The target is an AlpA family phage regulatory protein from Gammaproteobacteria, possibly a single domain of it. Its site spans two helical stretches and the adjoining loops, and the binder is an antibody Fv.

Target sequence: MLHCSGQCERLVREADRRAITGVTRTLWWKMEREGLAPKRVRLSIHCVAWRLSDLLWWIEQRKAA

Starting Fv: VH: QVQLVQSGAEVKKPGSSVKVSCKASGGTFRYASYSWVRQAPGQGLEWMGWILLGSGTTNYAQKFQGRVIITADESSNTAYMELNSLKSEDTAVYYCAKNSVKSSTIGGRIRYELEDIWGQGTMVTVSS VL: DIVLTQTPLSLPVSLGDQASISCRSSQSLEDLLGIINLHWYLQKPGQSPKLLIYKVSNRASGVPDRFSGSGSGTDFTLKISRVEAEDLGVYFCSQSLGFRSITFGAGTKLELK

Predicted structure:
């Protein structure tokens, strides 16, 4: 289930999350702890991801101004 | 122009539940949120929670955690707020508000503006 | 929870006056990327609230330029350079810091003397 075409939520791993949001790992994870970023989804003990729709919403909100 | 139309006024007894609907008559991009805010007579605004469209992620105010359920049906472009275990203190006007970002072209440049649209409000009266 | 304290709670004015409303936050509203999510709403009698100013100083669509917002940290101000009859009502500040709860100030009623 690494890729879904067209009809489902996409889960985004850290490398793509960083490329999409433009925020360093350290700062993003601090923002998560402080409730300032979309919540992560834990796929396994060692694997986390984010919902693409949450990331895009977050980006959209920051564009206004 | 987007409009939010809410369901009609309700009179409820203590201990019962109410479910208020909020239908958008058009839309922006899927990346939007709905908030529910209430206003008791003569009082200020009190936020109850929001839902993000797309993912369905919700966040509830601590005061309402466990009593409020916010949902959305994207196919009908409608958000819902259900409040359980009603008390007389829950008598208020309940508003839905849709927040999104829209783009427009002004003078050949793309502008991003916050779009914040409120429904007309739904009066819920809780009395014995 | 973040508490927003508005002053004054009631602001009597004459038409044409300059008006100034203060909103103070119990903690900084600046996120770690420098965005300040402090907003202003106007609720006219018998109407739903409407957004006036978002992110401190950005006027919402259709809001006249006599409205301006400013501030940083914990202290924020809404100014109306020349009050018109259509500006009367209750003004609320609001904060939406990150994915946490949203809060509102208690409101400031702008009314004729």
């Amino acid at each position: 289930m690494l890729h879904c075409s067209g009809q489902c939520e996409r889960l985004v791993r850290e490398a793509d999350r960083r490329a999409i949001t433009g925020v360093t790992r350290t700062l993003w994870w601090k923002m998560e702890r402080e409730g300032l970023a979309p919540k992560r989804v834990r796929l396994s003990i060692h694997c986390v991801a984010w919902r693409l729709s949450d990331l895009l919403w977050w980006i959209e909100q920051r564009k206004a101004a | 122009q987007v409009q939010l139309v809410q369901s009609g006024a309700e009179v409820k007894k203590p201990g019962s539940s109410v479910k208020v609907s909020c239908k958008a008559s058009g839309g922006t991009f899927r990346y939007a949120s709905y908030s529910w805010v209430r206003q008791a007579p003569g009082q200020g605004l009190e936020w109850m929670g929001w839902i993000l469209l797309g993912s369905g992620t919700t966040n509830y105010a601590q005061k309402f955690q466990g009593r409020v359920i916010i949902t959305a049906d994207e196919s009908s472009n409608t958000a819902y707020m259900e409040l359980n275990s009603l008390k007389s203190e829950d008598t208020a006007v309940y508003y839905c508000a849709k927040n999104s970002v829209k783009s427009s072209t002004i003078g050949g440049r793309i502008r991003y503006e916050l779009e914040d649209i409120w429904g007309q409000g739904t009066m819920v009266t809780v009395s014995s | 929870d973040i508490v927003l304290t508005q002053t004054p709670l009631s602001l009597p004015v004459s038409l044409g006056d300059q008006a100034s409303i203060s909103c103070r936050s119990s903690q900084s509203l600046e996120d770690l990327l420098g965005i300040i999510n402090l907003h202003w709403y106007l609720q006219k009698p018998g109407q739903s609230p409407k957004l006036l100013i978002y992110k401190v100083s950005n006027r919402a669509s259709g809001v006249p330029d006599r409205f301006s917002g400013s501030g940083s940290g914990t202290d924020f101000t809404l100014k109306i350079s020349r009050v018109e009859a259509e500006d009367l009502g209750v003004y609320f500040c609001s904060q939406s810091l990150g994915f946490r709860s949203i809060t509102f100030g208690a409101g400031t009623k702008l009314e004729l003397k």

All structures and binding outcomes here come from prediction, and none from measurement. Binder residues are marked HC (heavy chain) or LC (light chain), and unmarked residues are the target's. Numbering runs sequentially along each chain.

The first mutant changes HC tyrosine 31 to isoleucine in CDR-H1, where the ring lies against Leu56, Trp57 and Glu60. It is predicted to bind better and becomes the current lead. HC Ile31 keeps Leu56 and Trp57 but leaves Glu60, while HC Ser55 gains Arg51. A compact aliphatic side chain probably suits this hydrophobic patch.

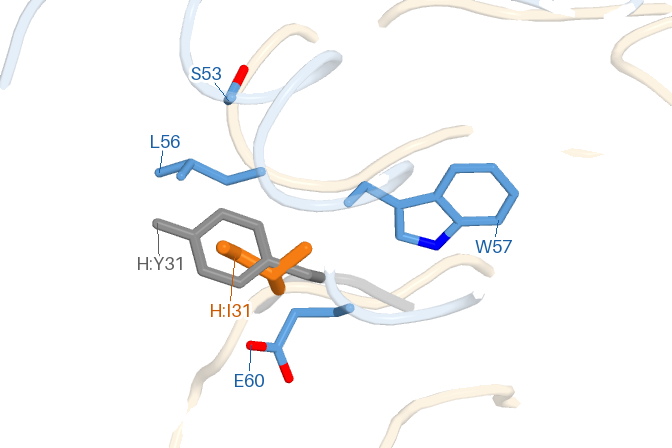
HC tyrosine 31 to isoleucine beside Leu56, Trp57 and Glu60, with the old side chain gray, the new one orange and target residues blue. The close-ups each come from a single predicted structure, whose polar contacts are dashed; only those that persist from model to model count as bonds in the text.

Next come HC asparagine 99 to glutamine, LC leucine 32 to proline and LC leucine 33 to asparagine. HC Asn99 hydrogen-bonds to Gln61. The CDR-L1 leucines share Leu27 and Met31, with LC Leu32 also covering Lys30 and Leu36, and LC Leu33 Trp58 and Arg62. The mutant underperforms in silico. HC Gln99 finds no lasting partner, LC Pro32 retains only Leu27 and Leu36, and LC Asn33 just hydrogen-bonds to Arg62. Lost hydrophobic cover is a likely cause.

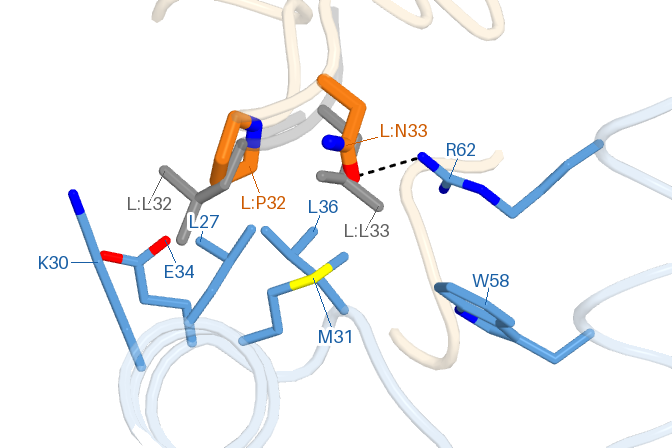
LC leucine 32 to proline and leucine 33 to asparagine, near Leu27, Met31 and Arg62.

LC asparagine 58 to valine alters a CDR-L2 residue resting on Ala65. Predicted binding is about the same, so the swap is dropped. Valine touches the same alanine, suggesting that the amide matters little.

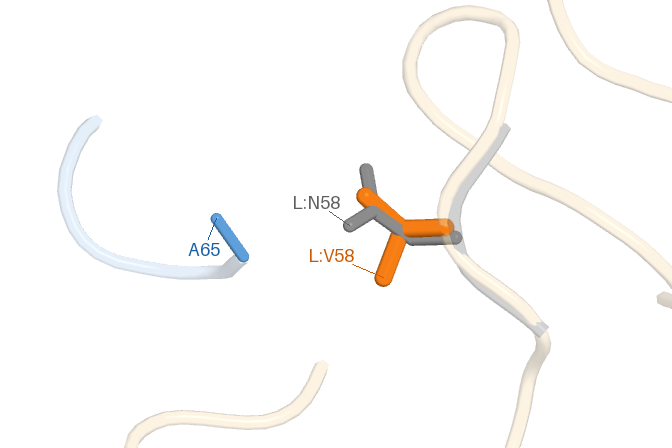
LC asparagine 58 to valine beside Ala65.

Another mutant combines LC isoleucine 35 to valine, LC tyrosine 54 to arginine and LC leucine 97 to phenylalanine. The originals contact Arg62, Ala64 and Leu36, respectively. It is predicted to bind much worse. LC Val35 and LC Phe97 keep their partners, but framework residue LC Arg54 shifts to Ala65, bonding to its backbone, and HC Asn99 loses Gln61. The shift may unsettle the fit, though no swap is isolated.

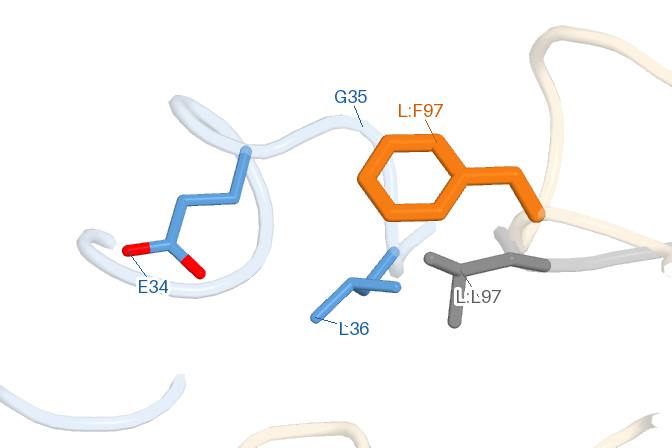
LC leucine 97 to phenylalanine near Gly35 and Leu36.

HC leucine 52 to serine, HC glycine 56 to leucine and HC tyrosine 112 to arginine enter together. HC Leu52 sits on Trp57, HC Gly56 has no regular contact, and HC Tyr112 lies along Lys63 with a backbone bond to Ala65. The mutant heavily underperforms in silico. It cannot be placed reliably on the target, so its contacts are unknown. Uncovering Trp57, stiffening CDR-H2 or bringing positive charge near Lys63 could each contribute.

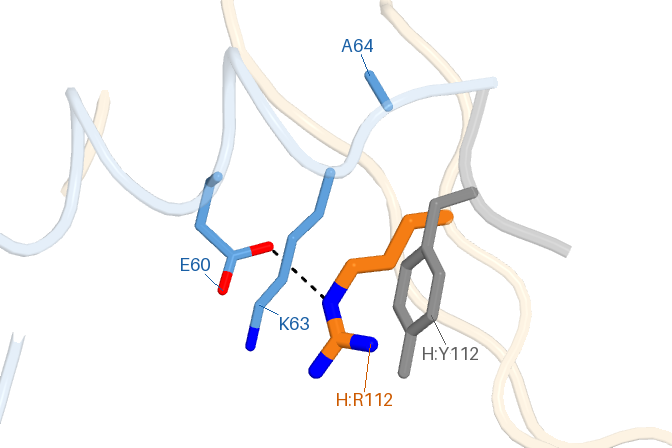
HC tyrosine 112 to arginine near Lys63 and Ala64.

LC arginine 100 to leucine replaces a CDR-L3 residue lying against Gly35. This one is predicted to bind worse. Leucine also touches Gly35, so the contacts offer no explanation. Arginine's charge may suit the nearby Glu34.

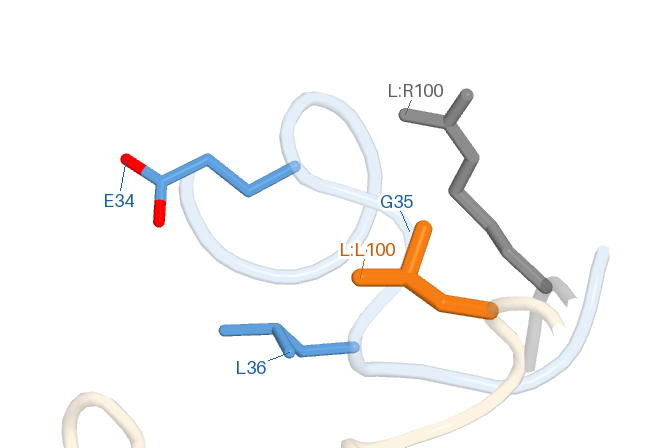
LC arginine 100 to leucine near Glu34 and Gly35.

HC leucine 52 to isoleucine reshapes the CDR-H2 side chain on Trp57. The mutant outperforms the current lead in silico and replaces it. The Trp57 contact persists, HC Ser33 gains a hydrogen bond to that residue, and HC Thr57 meets Asp54. HC Ser55 loses its backbone bond to Ser53, and HC Leu114 slips from Ala64. The different branching perhaps helps neighboring residues settle around the tryptophan.

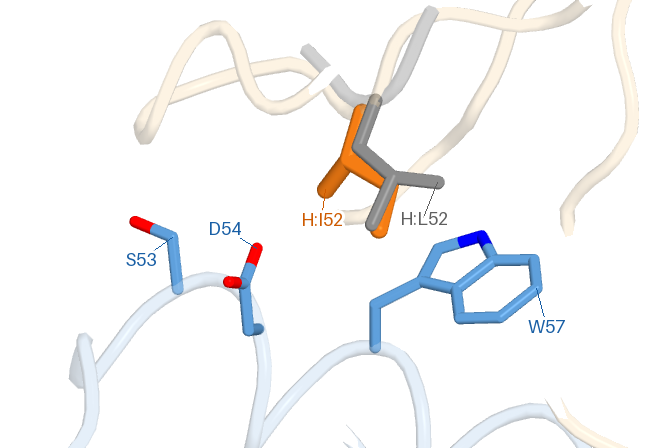
HC leucine 52 to isoleucine beside Asp54 and Trp57.

LC arginine 100 to tyrosine revisits a residue that now bonds to the Glu34 backbone as well as touching Gly35. The model predicts worse binding. Tyrosine abandons both for Lys39, contacting it and bonding to its backbone. As with leucine, an uncharged replacement seems less suited to this spot.

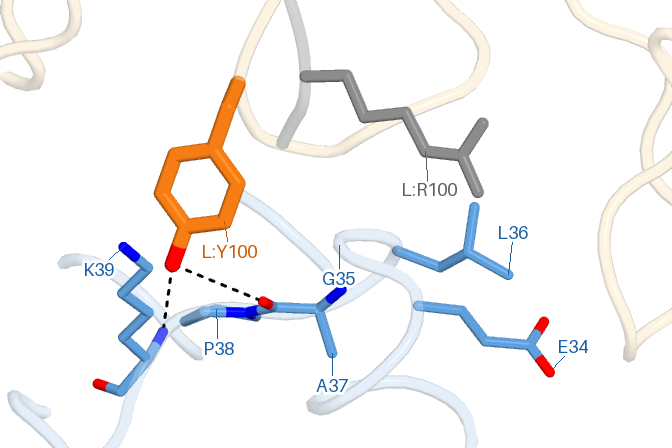
LC arginine 100 to tyrosine near Glu34, Gly35 and Lys39.

The next mutant carries HC leucine 114 to methionine, LC leucine 32 to serine and LC leucine 97 to valine. HC Leu114 grazes Gln61 and Ala64, LC Leu32 covers Leu27, Lys30, Met31 and Leu36, and LC Leu97 meets Leu36. It is predicted to bind far worse. HC Met114 stays marginal and LC Val97 keeps Leu36, but LC Ser32 offers only a hydrogen bond to Lys30. HC Ser33 also loses its Trp57 bond. The exposed hydrophobic patch is the likeliest cost.

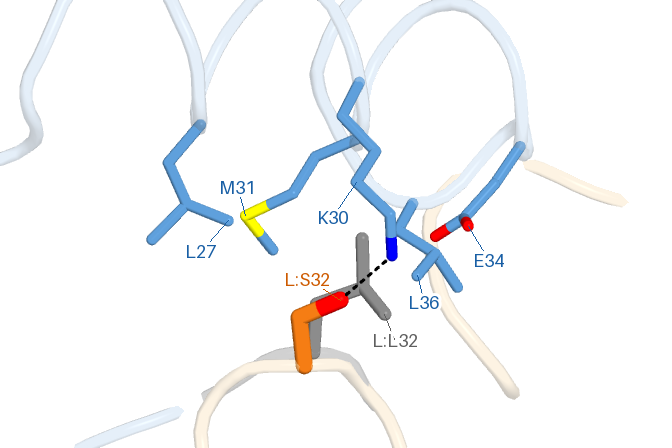
LC leucine 32 to serine near Leu27, Lys30, Met31 and Leu36.

LC isoleucine 35 to leucine changes a CDR-L1 contact with Arg62. The mutant performs about equally in silico and is not kept. Leucine holds the contact, although HC Ser33 loses its Trp57 bond. Either isomer apparently fits against the arginine.

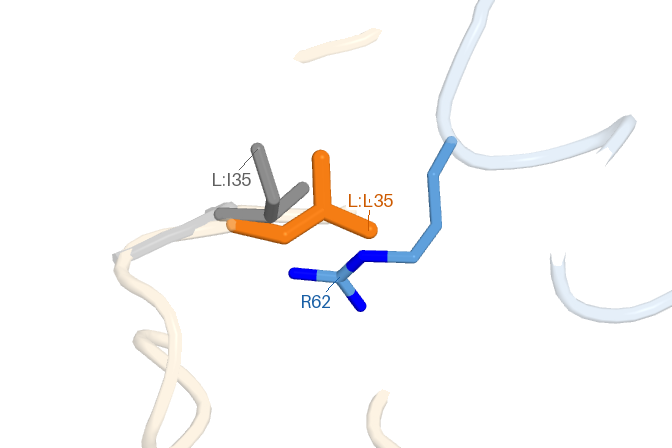
LC isoleucine 35 to leucine beside Arg62.

LC serine 96 to glycine trims a CDR-L3 residue with no persistent target contact. Predicted binding is essentially unchanged, and the current lead stands. Glycine has no partner either, which probably explains the tolerance.

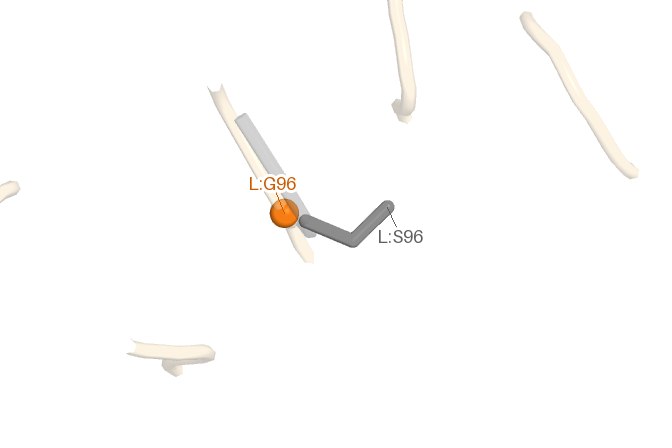
LC serine 96 to glycine, with no target residue close enough to show.

HC phenylalanine 29 to serine, HC asparagine 99 to arginine and HC threonine 105 to tyrosine follow. Of the originals, only HC Asn99 engages the target, bonding to Gln61. The mutant is predicted to bind better and becomes the current lead. HC Arg99 in CDR-H3 lies against Trp57 instead, while the other two remain out of contact. Arginine pairs well with aromatic rings, but indirect effects of the other swaps cannot be excluded.

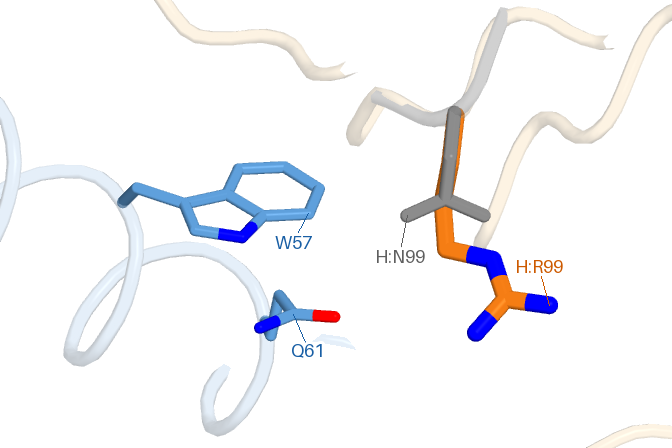
HC asparagine 99 to arginine near Trp57 and Gln61.

HC leucine 114 to phenylalanine is then joined by LC isoleucine 35 to leucine and LC serine 96 to glycine. The first position brushes Ala64, the second contacts Arg62, and the third has no partner. This mutant outperforms in silico, and all three swaps carry forward. Their own contacts hardly change, but HC Tyr112 and LC Lys55 now pack against Ala64. HC Val101 leaves it, and HC Tyr112 loses its Ala65 backbone bond. The LC swaps are neutral singly in an earlier lead, which points to HC Phe114 without isolating it.

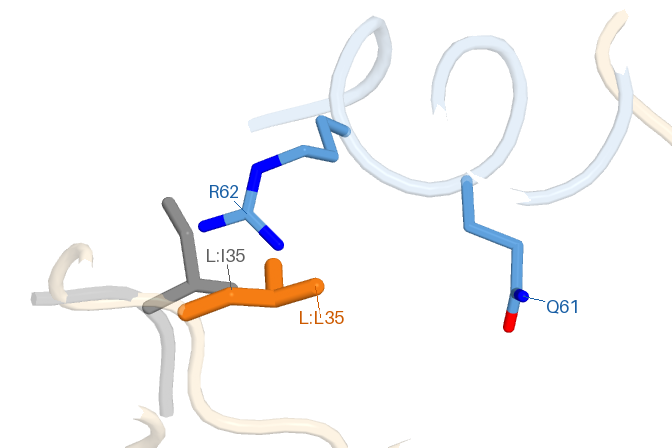
LC isoleucine 35 to leucine near Gln61 and Arg62.

HC leucine 53 to tyrosine enlarges a CDR-H2 residue that only skims Ser53. The prediction shows no real change, so the swap is left out. Tyrosine is equally peripheral and presumably adds little buried surface.

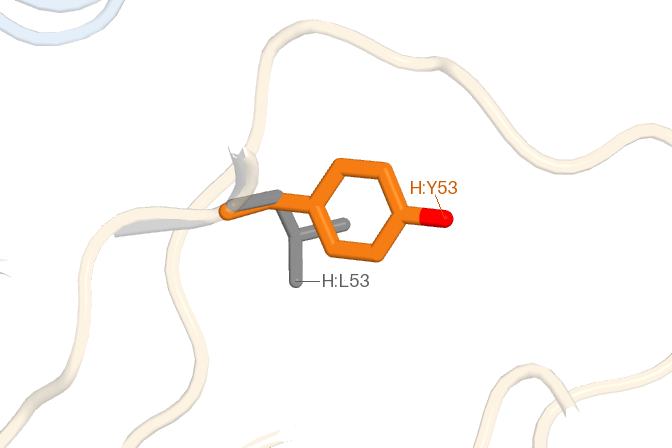
HC leucine 53 to tyrosine, with no target residue close enough to show.

Another set comprises HC threonine 57 to aspartate, LC leucine 33 to methionine and LC phenylalanine 99 to glutamate. HC Thr57 hydrogen-bonds to Asp54, and LC Leu33 contacts Leu27, Met31, Trp58 and Arg62. LC Phe99 sits among Ala37, Pro38, Trp57 and Trp58, with a backbone bond to Gly35. The mutant is predicted to bind much worse. HC Asp57 forms a salt bridge with Arg51 but lies near the like-charged Asp54, and LC Met33 trades Arg62 for Val23. LC Glu99 bonds to Gln61 and loses Trp57. Repulsion and a charge in a nonpolar pocket plausibly outweigh the new bonds.

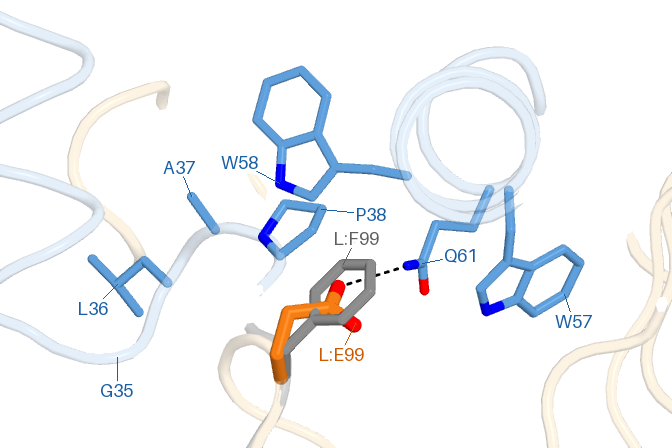
LC phenylalanine 99 to glutamate among Pro38, Trp57, Trp58 and Gln61.

HC tyrosine 112 to threonine accompanies LC leucine 33 to alanine and LC leucine 35 to glutamine. The tyrosine covers Lys63 and Ala64, both leucines meet Arg62, and LC Leu33 also reaches Leu27, Met31 and Trp58. In silico, the mutant underperforms by a wide margin. HC Thr112 and LC Ala33 scarcely reach the target, while LC Gln35 keeps Arg62 and bonds to its backbone. The shortened side chains probably leave gaps.

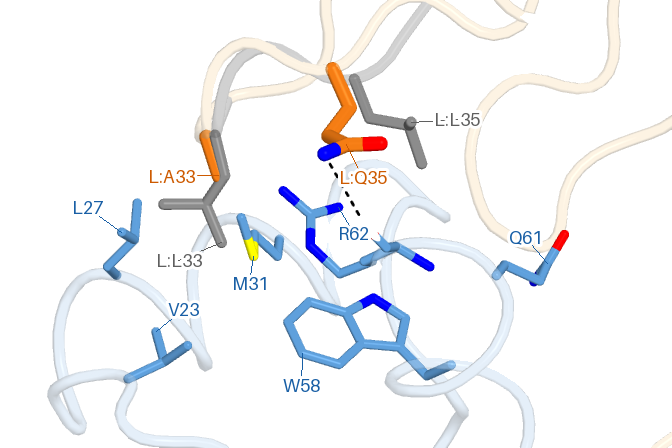
LC leucine 33 to alanine and leucine 35 to glutamine, near Met31, Trp58 and Arg62.

HC isoleucine 52 to leucine is combined with LC glycine 98 to serine and LC phenylalanine 99 to leucine. HC Ile52 rests on Trp57, LC Gly98 brushes Gly35 and Leu36, and LC Phe99 fills the pocket between Ala37, Pro38, Trp57 and Trp58. The result is predicted to bind far worse. HC Leu52 adds Asp54, LC Ser98 bonds to the Gly35 backbone, and LC Leu99 gains Leu36 but loses Trp58. HC Arg99 leaves Trp57, and LC Arg100 loses its Glu34 bond. Undoing an earlier gain and underfilling the pocket may both contribute.

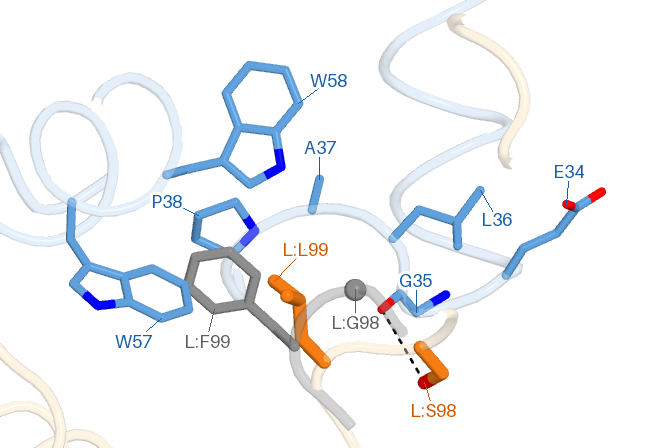
LC phenylalanine 99 to leucine and glycine 98 to serine, near Gly35, Trp57 and Trp58.

HC alanine 32 to histidine enlarges a CDR-H1 residue in faint contact with Trp57. The mutant strongly underperforms in silico. Histidine makes no stable contact, HC Arg99 loses Trp57, and LC Phe99 loses Trp58. Despite gains elsewhere, including the HC Ser33 bond to Trp57, the added bulk seems to disturb packing around the tryptophans.

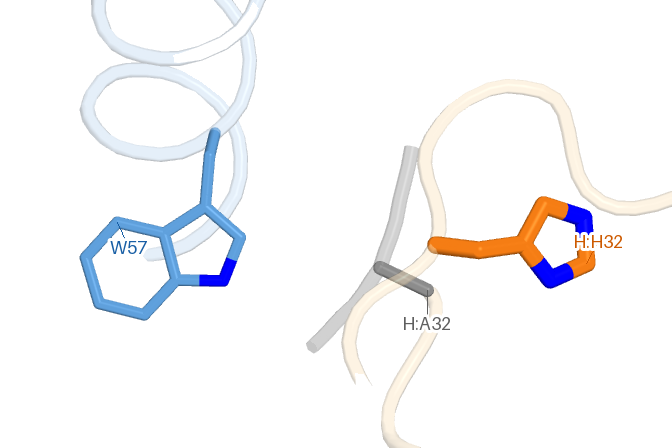
HC alanine 32 to histidine beside Trp57.

The best design overall carries HC Ser29, Ile31, Ile52, Arg99, Tyr105 and Phe114, together with LC Leu35 and Gly96. It is predicted to bind far better than the starting Fv, with a confidently modelled interface.

Final Fv: VH: QVQLVQSGAEVKKPGSSVKVSCKASGGTSRIASYSWVRQAPGQGLEWMGWIILGSGTTNYAQKFQGRVIITADESSNTAYMELNSLKSEDTAVYYCAKRSVKSSYIGGRIRYEFEDIWGQGTMVTVSS VL: DIVLTQTPLSLPVSLGDQASISCRSSQSLEDLLGLINLHWYLQKPGQSPKLLIYKVSNRASGVPDRFSGSGSGTDFTLKISRVEAEDLGVYFCSQGLGFRSITFGAGTKLELK

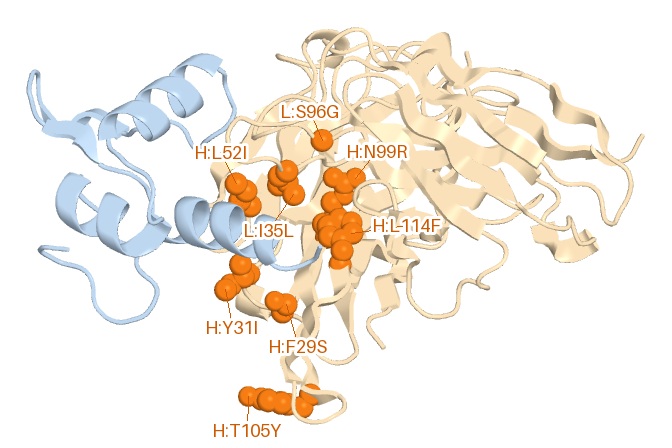
The final complex, with the target pale blue, the binder pale orange and side chains that differ from the start as orange spheres.

The predictions favor close packing around Trp57, using isoleucine at HC 31 and HC 52 and a small residue at HC 32. On the weaker evidence of combined swaps, they also favor HC Arg99 against Trp57, aromatic LC Phe99 reaching both tryptophans, and leucines at LC 32 and LC 33 over Leu27 and Met31. The same caution applies to HC Tyr112 along Lys63 and Ala64, and to HC Phe114 nearby. Polar contacts complete the modelled interface: LC Arg100 with the Glu34 backbone, LC Asp31 with Arg62, and HC Ser55 and HC Thr57 with Asp54. HC 53, LC 35, LC 58 and LC 96 tolerate the single swaps tried there. The predictions argue against bulk at HC 32 and uncharged replacements at LC 100. Less directly, they disfavor an acid beside Asp54 and giving up hydrophobic packing for a new hydrogen bond.